Editing a minibinder against the ribonuclease VapC32

The surface that this binder covered on VapC32, a bacterial ribonuclease, was made of short helices and the loops beside them. Leucines, an isoleucine and a tryptophan formed a hydrophobic patch, with polar and charged side chains around its rim. The binder, a helical protein of 93 residues, laid its second helix across the patch, while its first and third helices reached the edges.

Target sequence: MVLVDTSVWIDHLRSSNTTLTTLLNDGEAAIHPFIIGELACGNLKNRKEILSLLHALPHIDKADDDEILFFIEKHKLMGLGIGLIDIHLLASCKLGNAQLFTRDKRLRQAAEHLEVSIS

Starting binder sequence: NKKREKRRKRIKKLLLKLQDKAIERMFKVFKEQGLEPEDGYIAQFMIEVKVLLLLKKQDKYTEEELIEKFYQIVKDVLLIFLPEEVVEEFMAQ

Folding the sequences together gives this model.
């Protein structure tokens, strides 16, 4: 399973992302509660249908608060310029044995360090 | 079992090939109808997910039923963006 972050979803809906197309066709593209939330905060065209289809994809569970605080400390994620949602995505990938697909350089670098980056 | 997995692989290859052809034609029709490129990418995403969901249920259906359901997915998505008469021409080939 590959967890696809918000920037990749937006890219796909605006200009098609060939990697995400392959992941979708293979049933490997996964969604996360916080990514749905971030997309829902935006101006989505055909909003109701898009959100409904995102909810139908494989879900990766979010970590709870204690798991996140432990994860930050264990992996030294403080001060890296990544936010709390980014850390949640990393933790969910590690706990769920998934890989992260992101266009954000800082988040990708952290994912590579944790051995959860798609590439 | 190996027989079921071989059928699933064959059906997936068939439906994804039909999907590629339908999406290619859809972009041509969307351009002719003056729709924005974003409408095409949104419609493509809708088809991709709906076909994925159909493939997850494929054991319930014959190949002929799956092809029929595939074209119903295409029709339903196109009706969100295009007038009914344009969609009917698309489906008739």
């Amino acid at each position: 399973m590959v967890l696809v972050d918000t920037s990749v979803w937006i890219d796909h809906l605006r200009s098609s992302n060939t990697t995400l197309t392959t992941l979708l066709n293979d049933g490997e593209a996964a969604i996360h509660p916080f990514i749905i939330g971030e997309l829902a905060c935006g101006n989505l065209k055909n909003r109701k249908e898009i959100l409904s289809l995102l909810h139908a994809l494989p879900h990766i569970d979010k970590a709870d608060d204690d798991e996140i605080l432990f994860f930050i400390e264990k992996h030294k994620l403080m001060g890296l310029g990544i936010g709390l949602i980014d850390i949640h995505l990393l933790a969910s990938c590690k706990l769920g044995n998934a890989q992260l697909f992101t266009r954000d350089k800082r988040l990708r670098q952290a994912a590579e360090h944790l051995e959860v980056s798609i590439s | 079992n190996k027989k079921r997995e071989k059928r699933r692989k064959r059906i997936k290859k068939l439906l994804l090939k039909l999907q590629d052809k339908a999406i290619e034609r859809m972009f041509k029709v969307f351009k002719e109808q003056g729709l924005e490129p974003e409408d095409g990418y949104i419609a493509q995403f809708m088809i991709e997910v709906k076909v994925l969901l159909l493939l997850k249920k494929q054991d319930k259906y014959t190949e002929e039923e799956l092809i029929e359901k595939f074209y119903q997915i295409v029709k339903d998505v196109l009706l969100i963006f295009l007038p009914e008469e344009v969609v009917e021409e698309f489906m008739a080939q």

All structures and binding outcomes here came from computation, and none was measured. A script chose the edits, and each mutant was compared with the best design so far, called the parent. Every edit refers to a binder residue.

The first mutant, p.Phe45Tyr/p.Val49Ala/p.Leu53Arg, underperformed the starting design in silico by a wide margin. All these positions lay on the second helix. Phe45 had rested among the target's Trp9, His12, Leu13, Leu24, Ile50, Leu53 and Leu54, while Val49 met target Leu53 and Leu57, and the binder's own Leu53 met target Ala56. The mutant could not be placed reliably, so its contacts were unknown. Adding a hydroxyl and a charge to this greasy face while shrinking the valine plausibly spoiled the fit, though no single edit could be blamed.

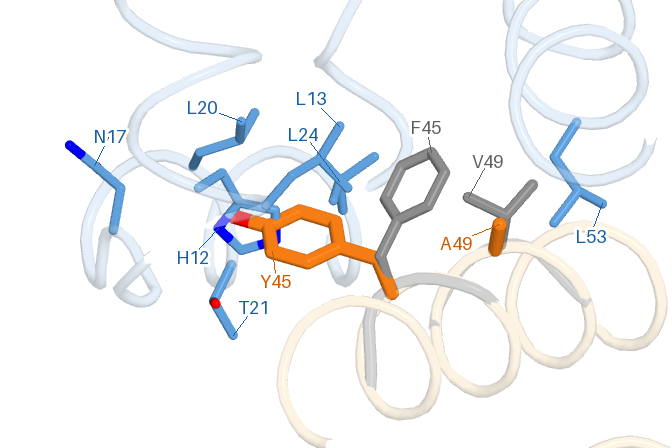
The p.Phe45Tyr/p.Val49Ala edits, overlaid on the parent's pose near target His12, Leu13, Leu24 and Leu53, with old side chains gray, new ones orange and target residues blue. Each close-up shows one of several predicted models, with close polar atoms joined by dashes; the discussion ignores those that don't recur across predictions.

The pair p.Phe45Met/p.Glu89Lys was predicted to be deleterious. Methionine kept the contacts with target Trp9, His12, Leu13 and Ile50 but fell short of Leu24, Leu53 and Leu54. Binder Val49 also lost target Leu57, and binder Lys50 lost its salt bridge to Glu49. Position 89, on the fourth helix, had no lasting target contact with either charge. The thinner packing might have mattered, but its effect could not be separated from the charge reversal.

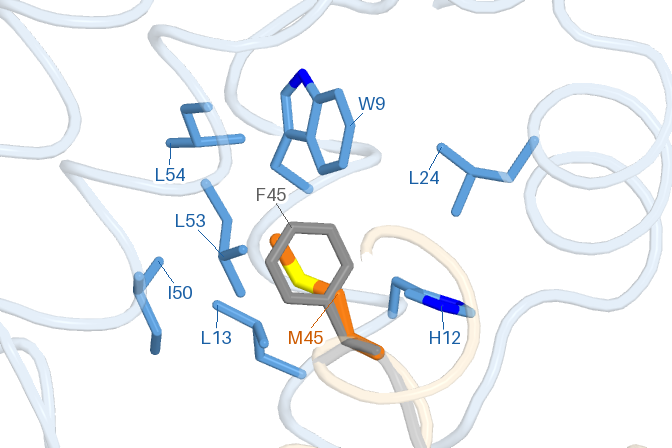
The p.Phe45Met edit among target Trp9, His12, Leu13, Leu24, Ile50, Leu53 and Leu54.

With p.Phe27His alone, the mutant outperformed its parent in silico. Neither side chain at this first-helix position made steady contact with the target, so the contacts did not explain the gain. A smaller, more polar ring may have changed how the binder's helices settled together. This mutant became the parent.

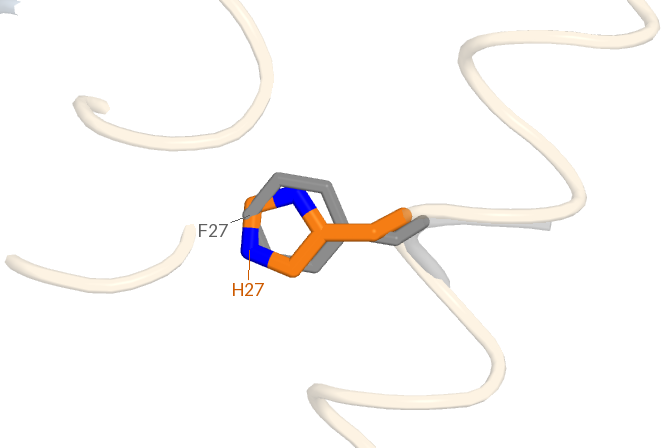
The p.Phe27His edit, with no target residue near enough to be drawn.

Next, p.Ile42Leu/p.Leu52Ile/p.Ile80Leu was predicted to be strongly deleterious. On the second helix, Leu42 met the same target residues as isoleucine had, Lys45, Asn46 and Ile50, while position 52 shifted from target Gly27 to Leu24 and Asn25. On the third helix, position 80 lost a faint contact with target Asn46. Leucine and isoleucine differ only in where they branch, so the loss suggested that shape mattered at one or more of these sites.

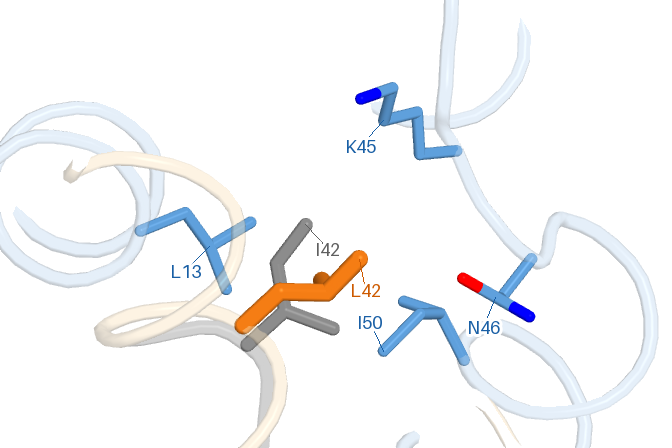
The p.Ile42Leu edit beside target Leu13, Lys45, Asn46 and Ile50.

The mutant p.Glu24Lys/p.Phe45Met also underperformed heavily in silico. Met45 again touched target Trp9, His12, Leu13 and Ile50 and gave up Leu24, Leu53 and Leu54. Position 24, on the first helix, stayed clear of the target. Both methionine mutants so far had also turned a glutamate into lysine, leaving open whether the cost came from packing or from added positive charge.

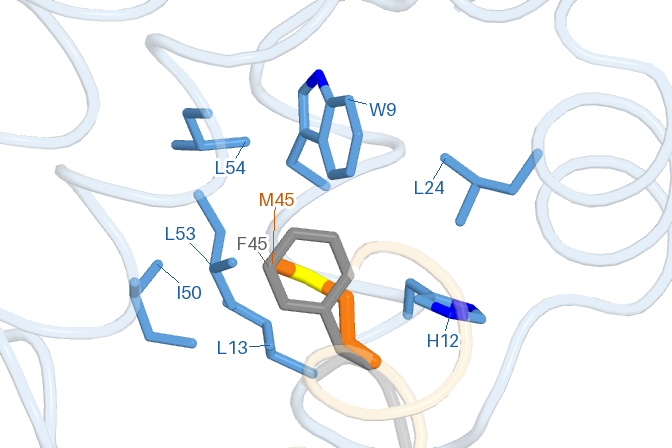
The p.Phe45Met edit with target Trp9, His12, Leu13 and Ile50 and the neighboring Leu24, Leu53 and Leu54.

For p.Tyr41Leu/p.Lys50Ser, the predicted effect was severely deleterious. Leu41 still lay along target Leu13, Arg14, Ser15 and Ser16, as tyrosine had. Farther along the second helix, Ser50 could not replace lysine's salt bridge to target Glu49 and only grazed target Leu53. Binder Gln44 also lost its hydrogen bond to Ser16, and binder Phe45 lost target His12 and Leu53. Shortening both side chains seemed to have loosened the helix beyond the edited sites.

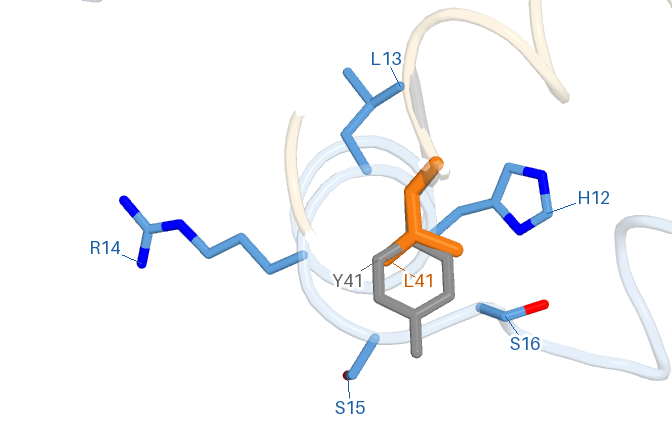
The p.Tyr41Leu edit along target His12, Leu13, Arg14, Ser15 and Ser16.

The combination p.Glu38Tyr/p.Phe45Trp/p.Leu53Phe fell far below the parent in silico. In the parent, Glu38 lay against target Lys45, Phe45 filled the hydrophobic patch, and binder Leu53 touched target Ala56. The mutant's position on the target was too uncertain for its contacts to be read. Each edit put a larger aromatic side chain on the second helix, so crowding was a reasonable guess.

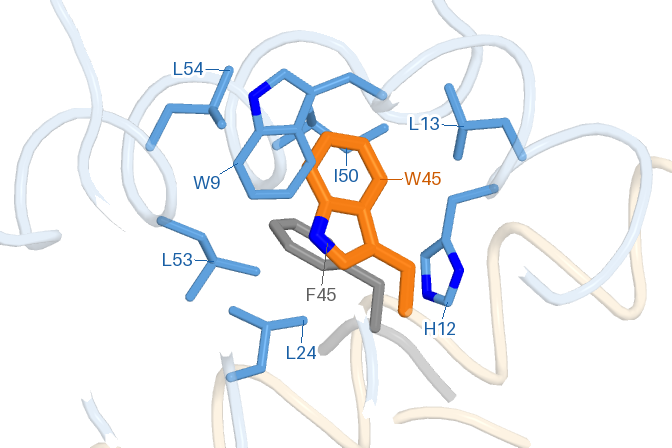
The p.Phe45Trp edit amid target Trp9, His12, Leu13, Leu24, Ile50, Leu53 and Leu54.

The edits p.Ile11Val/p.Leu52Ala/p.Ile67Val were together predicted to be beneficial. Positions 11 and 67, on the first and third helices, had no steady target contact before or after. Leu52 had leaned on target Gly27, whereas alanine only brushed Leu24. Binder Glu48 gained packing against target Thr21, and binder Phe45 lost target Leu24. Less bulk may have let the second helix settle differently, but the credit belonged to the set, which was carried forward whole.

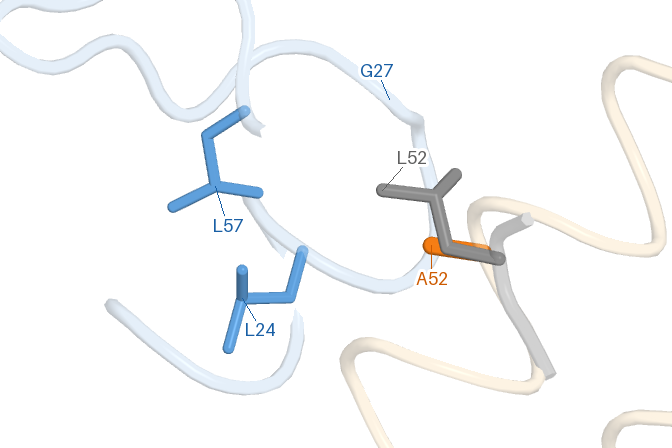
The p.Leu52Ala edit near target Leu24, Gly27 and Leu57.

On this new parent, p.Val29Thr was predicted to be neutral. Threonine has nearly the shape of valine, with a hydroxyl replacing a methyl, and neither engaged the target from this spot on the first helix. The edit was not kept.

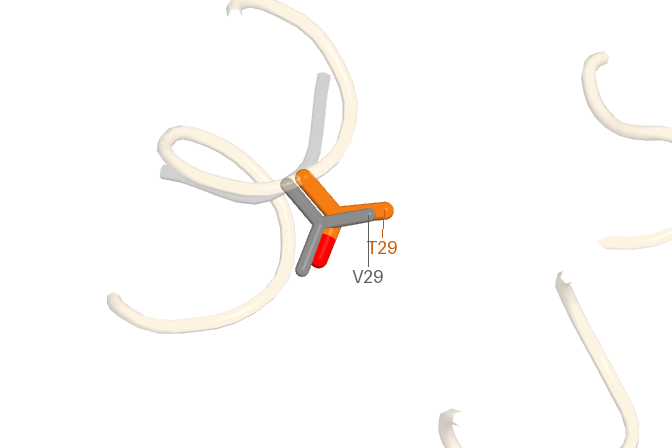
The p.Val29Thr edit, with no target residue within drawing range.

The mutant p.Glu38Gln performed about as well as the parent in silico. Glu38, near the start of the second helix, had only skimmed target Leu13, and glutamine skimmed both Leu13 and Lys45. The negative charge apparently contributed little at this peripheral site. The parent stayed.

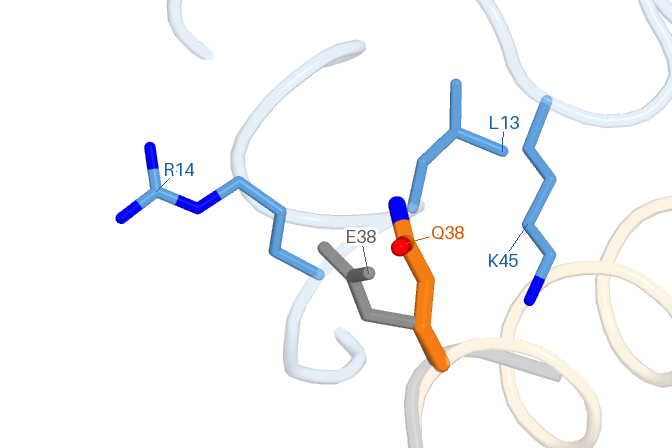
The p.Glu38Gln edit near target Leu13, Arg14 and Lys45.

A neutral outcome was also predicted for p.Ala92Leu. This position lay at the end of the fourth helix, and even the larger leucine found no stable contact with the target. The edit was set aside.

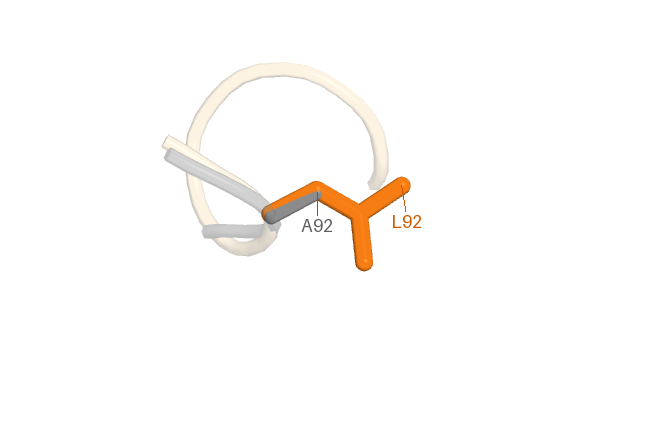
The p.Ala92Leu edit, too far from the target for any of its residues to appear.

With p.Ile80Val, performance in silico was essentially unchanged. Isoleucine had lightly touched target Asn46 and Glu49, and the shorter valine reached only Asn46. Such a marginal contact seemed to be worth little, and the parent was retained.

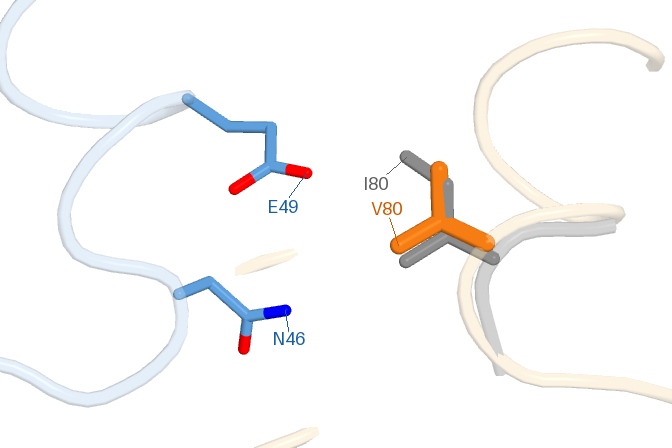
The p.Ile80Val edit beside target Asn46 and Glu49.

The mutant p.Phe45Met/p.Ala92Leu outperformed the parent in silico and replaced it. Met45 held target Trp9, His12, Leu13 and Ile50 while releasing Leu53 and Leu54, and Leu92 remained off the interface. Since p.Ala92Leu alone had been neutral on the same parent, the gain pointed to methionine, alone or in concert with Leu92.

The contacts did not explain this reversal, because methionine had touched the same target residues in the earlier, poorer mutants. Those had carried glutamate-to-lysine edits and still had Leu52. The lysines may have masked a benefit, or the flexible methionine may have suited the patch only after the binder had been trimmed.

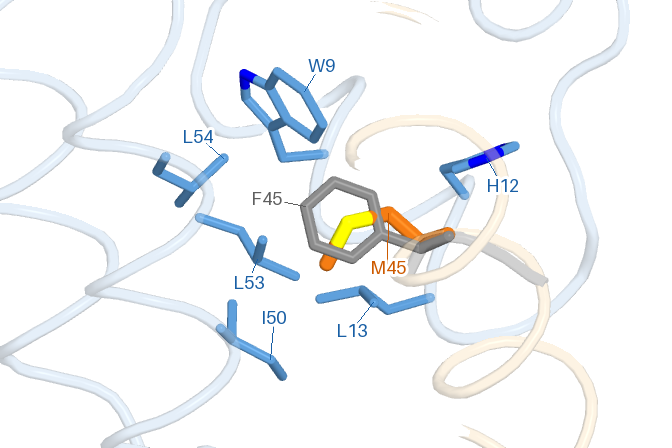
The p.Phe45Met edit surrounded by target Trp9, His12, Leu13, Ile50, Leu53 and Leu54.

A large deleterious effect was predicted for p.Ile42Asp/p.Glu48Ser/p.Lys56Trp. Asp42 made a hydrogen bond to target Asn46 but abandoned isoleucine's contacts with Lys45 and Ile50. Ser48 lost glutamate's hydrogen bonds to target His12 and Thr21, keeping only light contact with Thr21, Leu24 and Asn25. Trp56 lay against target Gly27 and Pro58, where lysine had merely grazed Pro58, and binder Lys12 added packing against Asp26. These new contacts at the margin apparently could not repay the loss of hydrophobic cover and well-placed hydrogen bonds.

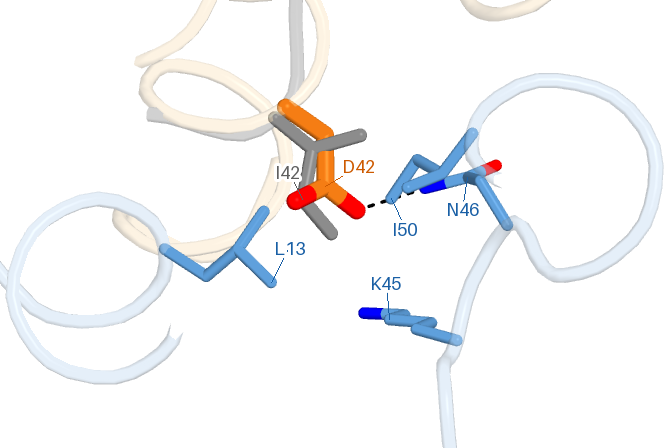
The p.Ile42Asp edit next to target Leu13, Lys45, Asn46 and Ile50.

The mutant p.Leu16Asp/p.Val49Leu underperformed in silico. On the first helix, Asp16 still met target Asn25. Leu49 kept target Leu53 and Leu57 and exchanged Leu24 for Trp9 and Leu54. Elsewhere, binder Lys12 packed against Asp26, Met46 reached Ile50 and Lys50 formed a salt bridge with Glu49, but binder Ile42 lost Ile50 and Phe81 lost Asn46. The larger leucine may have shifted the helix, or aspartate may have been unwelcome near the target's acidic Asp26. Gaining contacts had not been enough.

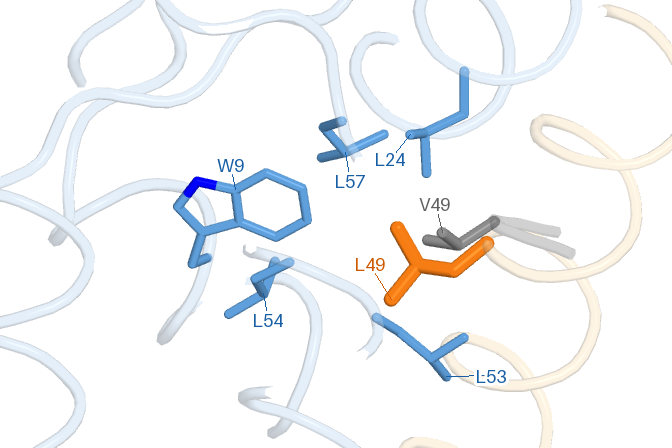
The p.Val49Leu edit among target Trp9, Leu24, Leu53, Leu54 and Leu57.

Together, p.Lys12Gln/p.Tyr41Lys were predicted to be highly deleterious. Gln12, on the first helix, traded a salt bridge with target Asp26 for a hydrogen bond to the backbone of Asn25. Lys41 followed target Leu13, Arg14 and Ser15 and hydrogen bonded to Ser16, while binder Gln44 lost its own bond to Ser16. Lysine placed a positive charge near target Arg14 and, like leucine earlier, lacked tyrosine's broad ring. Either edit could have caused the drop.

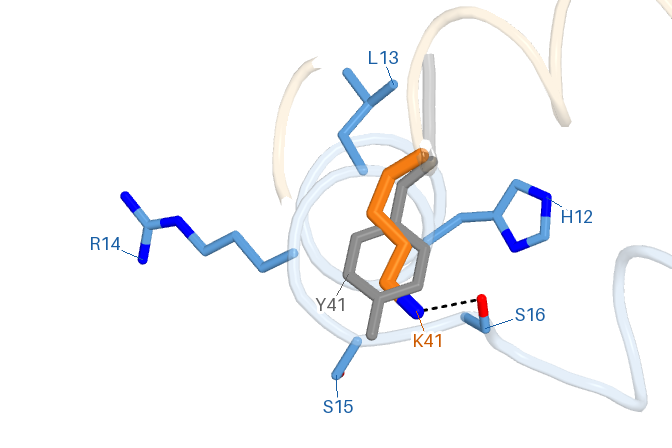
The p.Tyr41Lys edit beside target His12, Leu13, Arg14, Ser15 and Ser16.

The pair p.Glu36Pro/p.Met46Trp greatly underperformed the parent in silico. Pro36, in the loop before the second helix, picked up a glancing contact with target Lys45. Trp46 touched target Asn46, Glu49 and Leu53, just as methionine had, but binder Ile42 and Phe81 both lost Asn46. The bulky ring may have pushed its neighbors away, or proline may have stiffened the loop unfavorably.

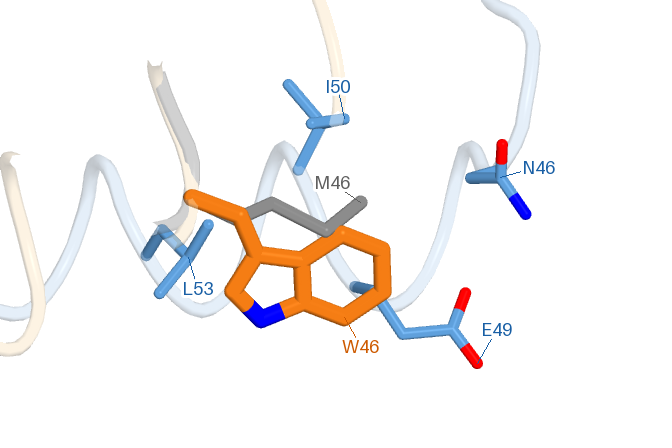
The p.Met46Trp edit facing target Asn46, Glu49, Ile50 and Leu53.

On its own, p.Asp39Trp was predicted to be deleterious. Aspartate, early in the second helix, had formed a salt bridge with target Lys45, whereas tryptophan simply lay against that lysine. Binder Glu38 took over the salt bridge, and binder Ile42 lost target Ile50. The replacement bridge did not rescue the mutant, suggesting that a small acid at position 39 suited both the charge and the available space.

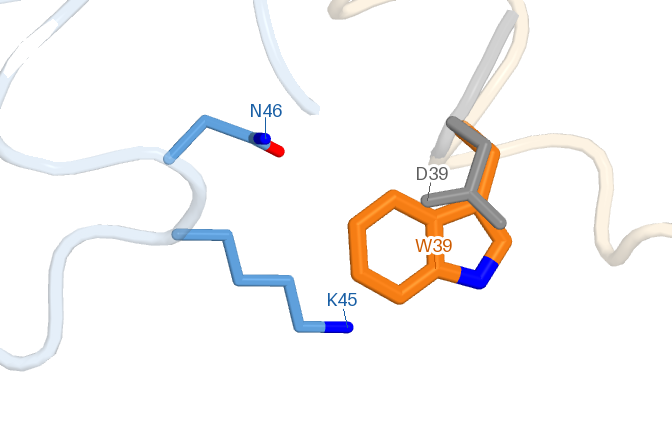
The p.Asp39Trp edit beside target Lys45 and Asn46.

The mutant p.Lys12Glu/p.Met45Leu underperformed in silico as well. Glu12 replaced the salt bridge to target Asp26 with a close pair of negative charges. Leu45 kept target Trp9, His12 and Leu13 but did not reach Ile50 as the longer methionine had. Repulsion and shorter reach were both plausible costs.

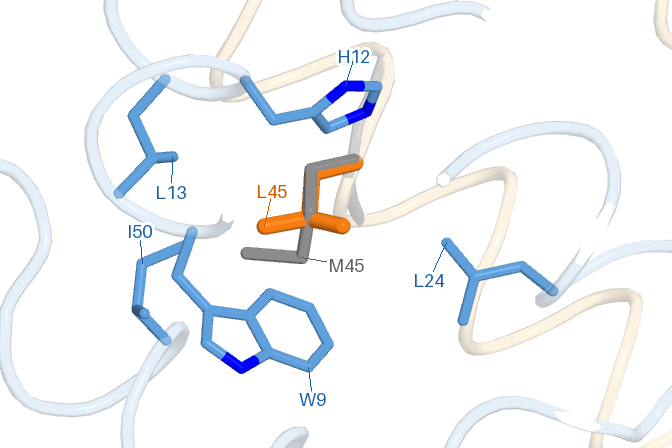
The p.Met45Leu edit near target Trp9, His12, Leu13, Leu24 and Ile50.

The best design overall therefore carried p.Ile11Val/p.Phe27His/p.Phe45Met/p.Leu52Ala/p.Ile67Val/p.Ala92Leu. It far outperformed the starting design in silico, and its interface was predicted with confidence.

Final binder sequence: NKKREKRRKRVKKLLLKLQDKAIERMHKVFKEQGLEPEDGYIAQMMIEVKVALLLKKQDKYTEEELVEKFYQIVKDVLLIFLPEEVVEEFMLQ

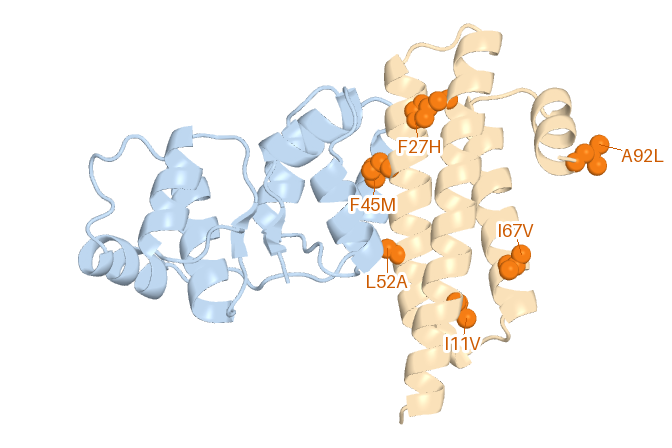
The whole final complex, with the target pale blue, the binder pale orange and side chains that differ from the start shown as orange spheres.

Against this target, the predictions favored a second helix with closely fitted hydrophobic side chains. Binder Met45 covered target Trp9, His12, Leu13 and Ile50, although its advantage over phenylalanine appeared in only one setting. Around it, Ile42 met target Lys45, Asn46 and Ile50, Met46 met Asn46, Glu49 and Leu53, and Val49 met Leu24, Leu53 and Leu57. Binder Leu53 covered target Ala56, and a small alanine sufficed at position 52.

At the rim, the favored design matched charges and supplied hydrogen bonds: binder Lys12 to target Asp26, Asp39 to Lys45, Glu48 to His12 and Thr21, Gln44 to Ser16 and Gln19 to Asn25. Binder Tyr41 laid its ring along target Leu13 through Ser16, Leu16 and Phe81 rested on Asn25 and Asn46, and the long Lys50 reached target Leu53.

The predictions went against mutants with tryptophan at binder positions 39, 45 or 46, charges replacing the hydrophobic side chains at 42 or 53, serine at 48 or 50, or the loss of Lys12 or Tyr41. Apart from p.Asp39Trp, those edits came with others, so they were cautions more than isolated effects. Conservative edits at 29, 38 and 80 made little predicted difference, while the gain from His27 suggested that positions away from the interface also deserved attention.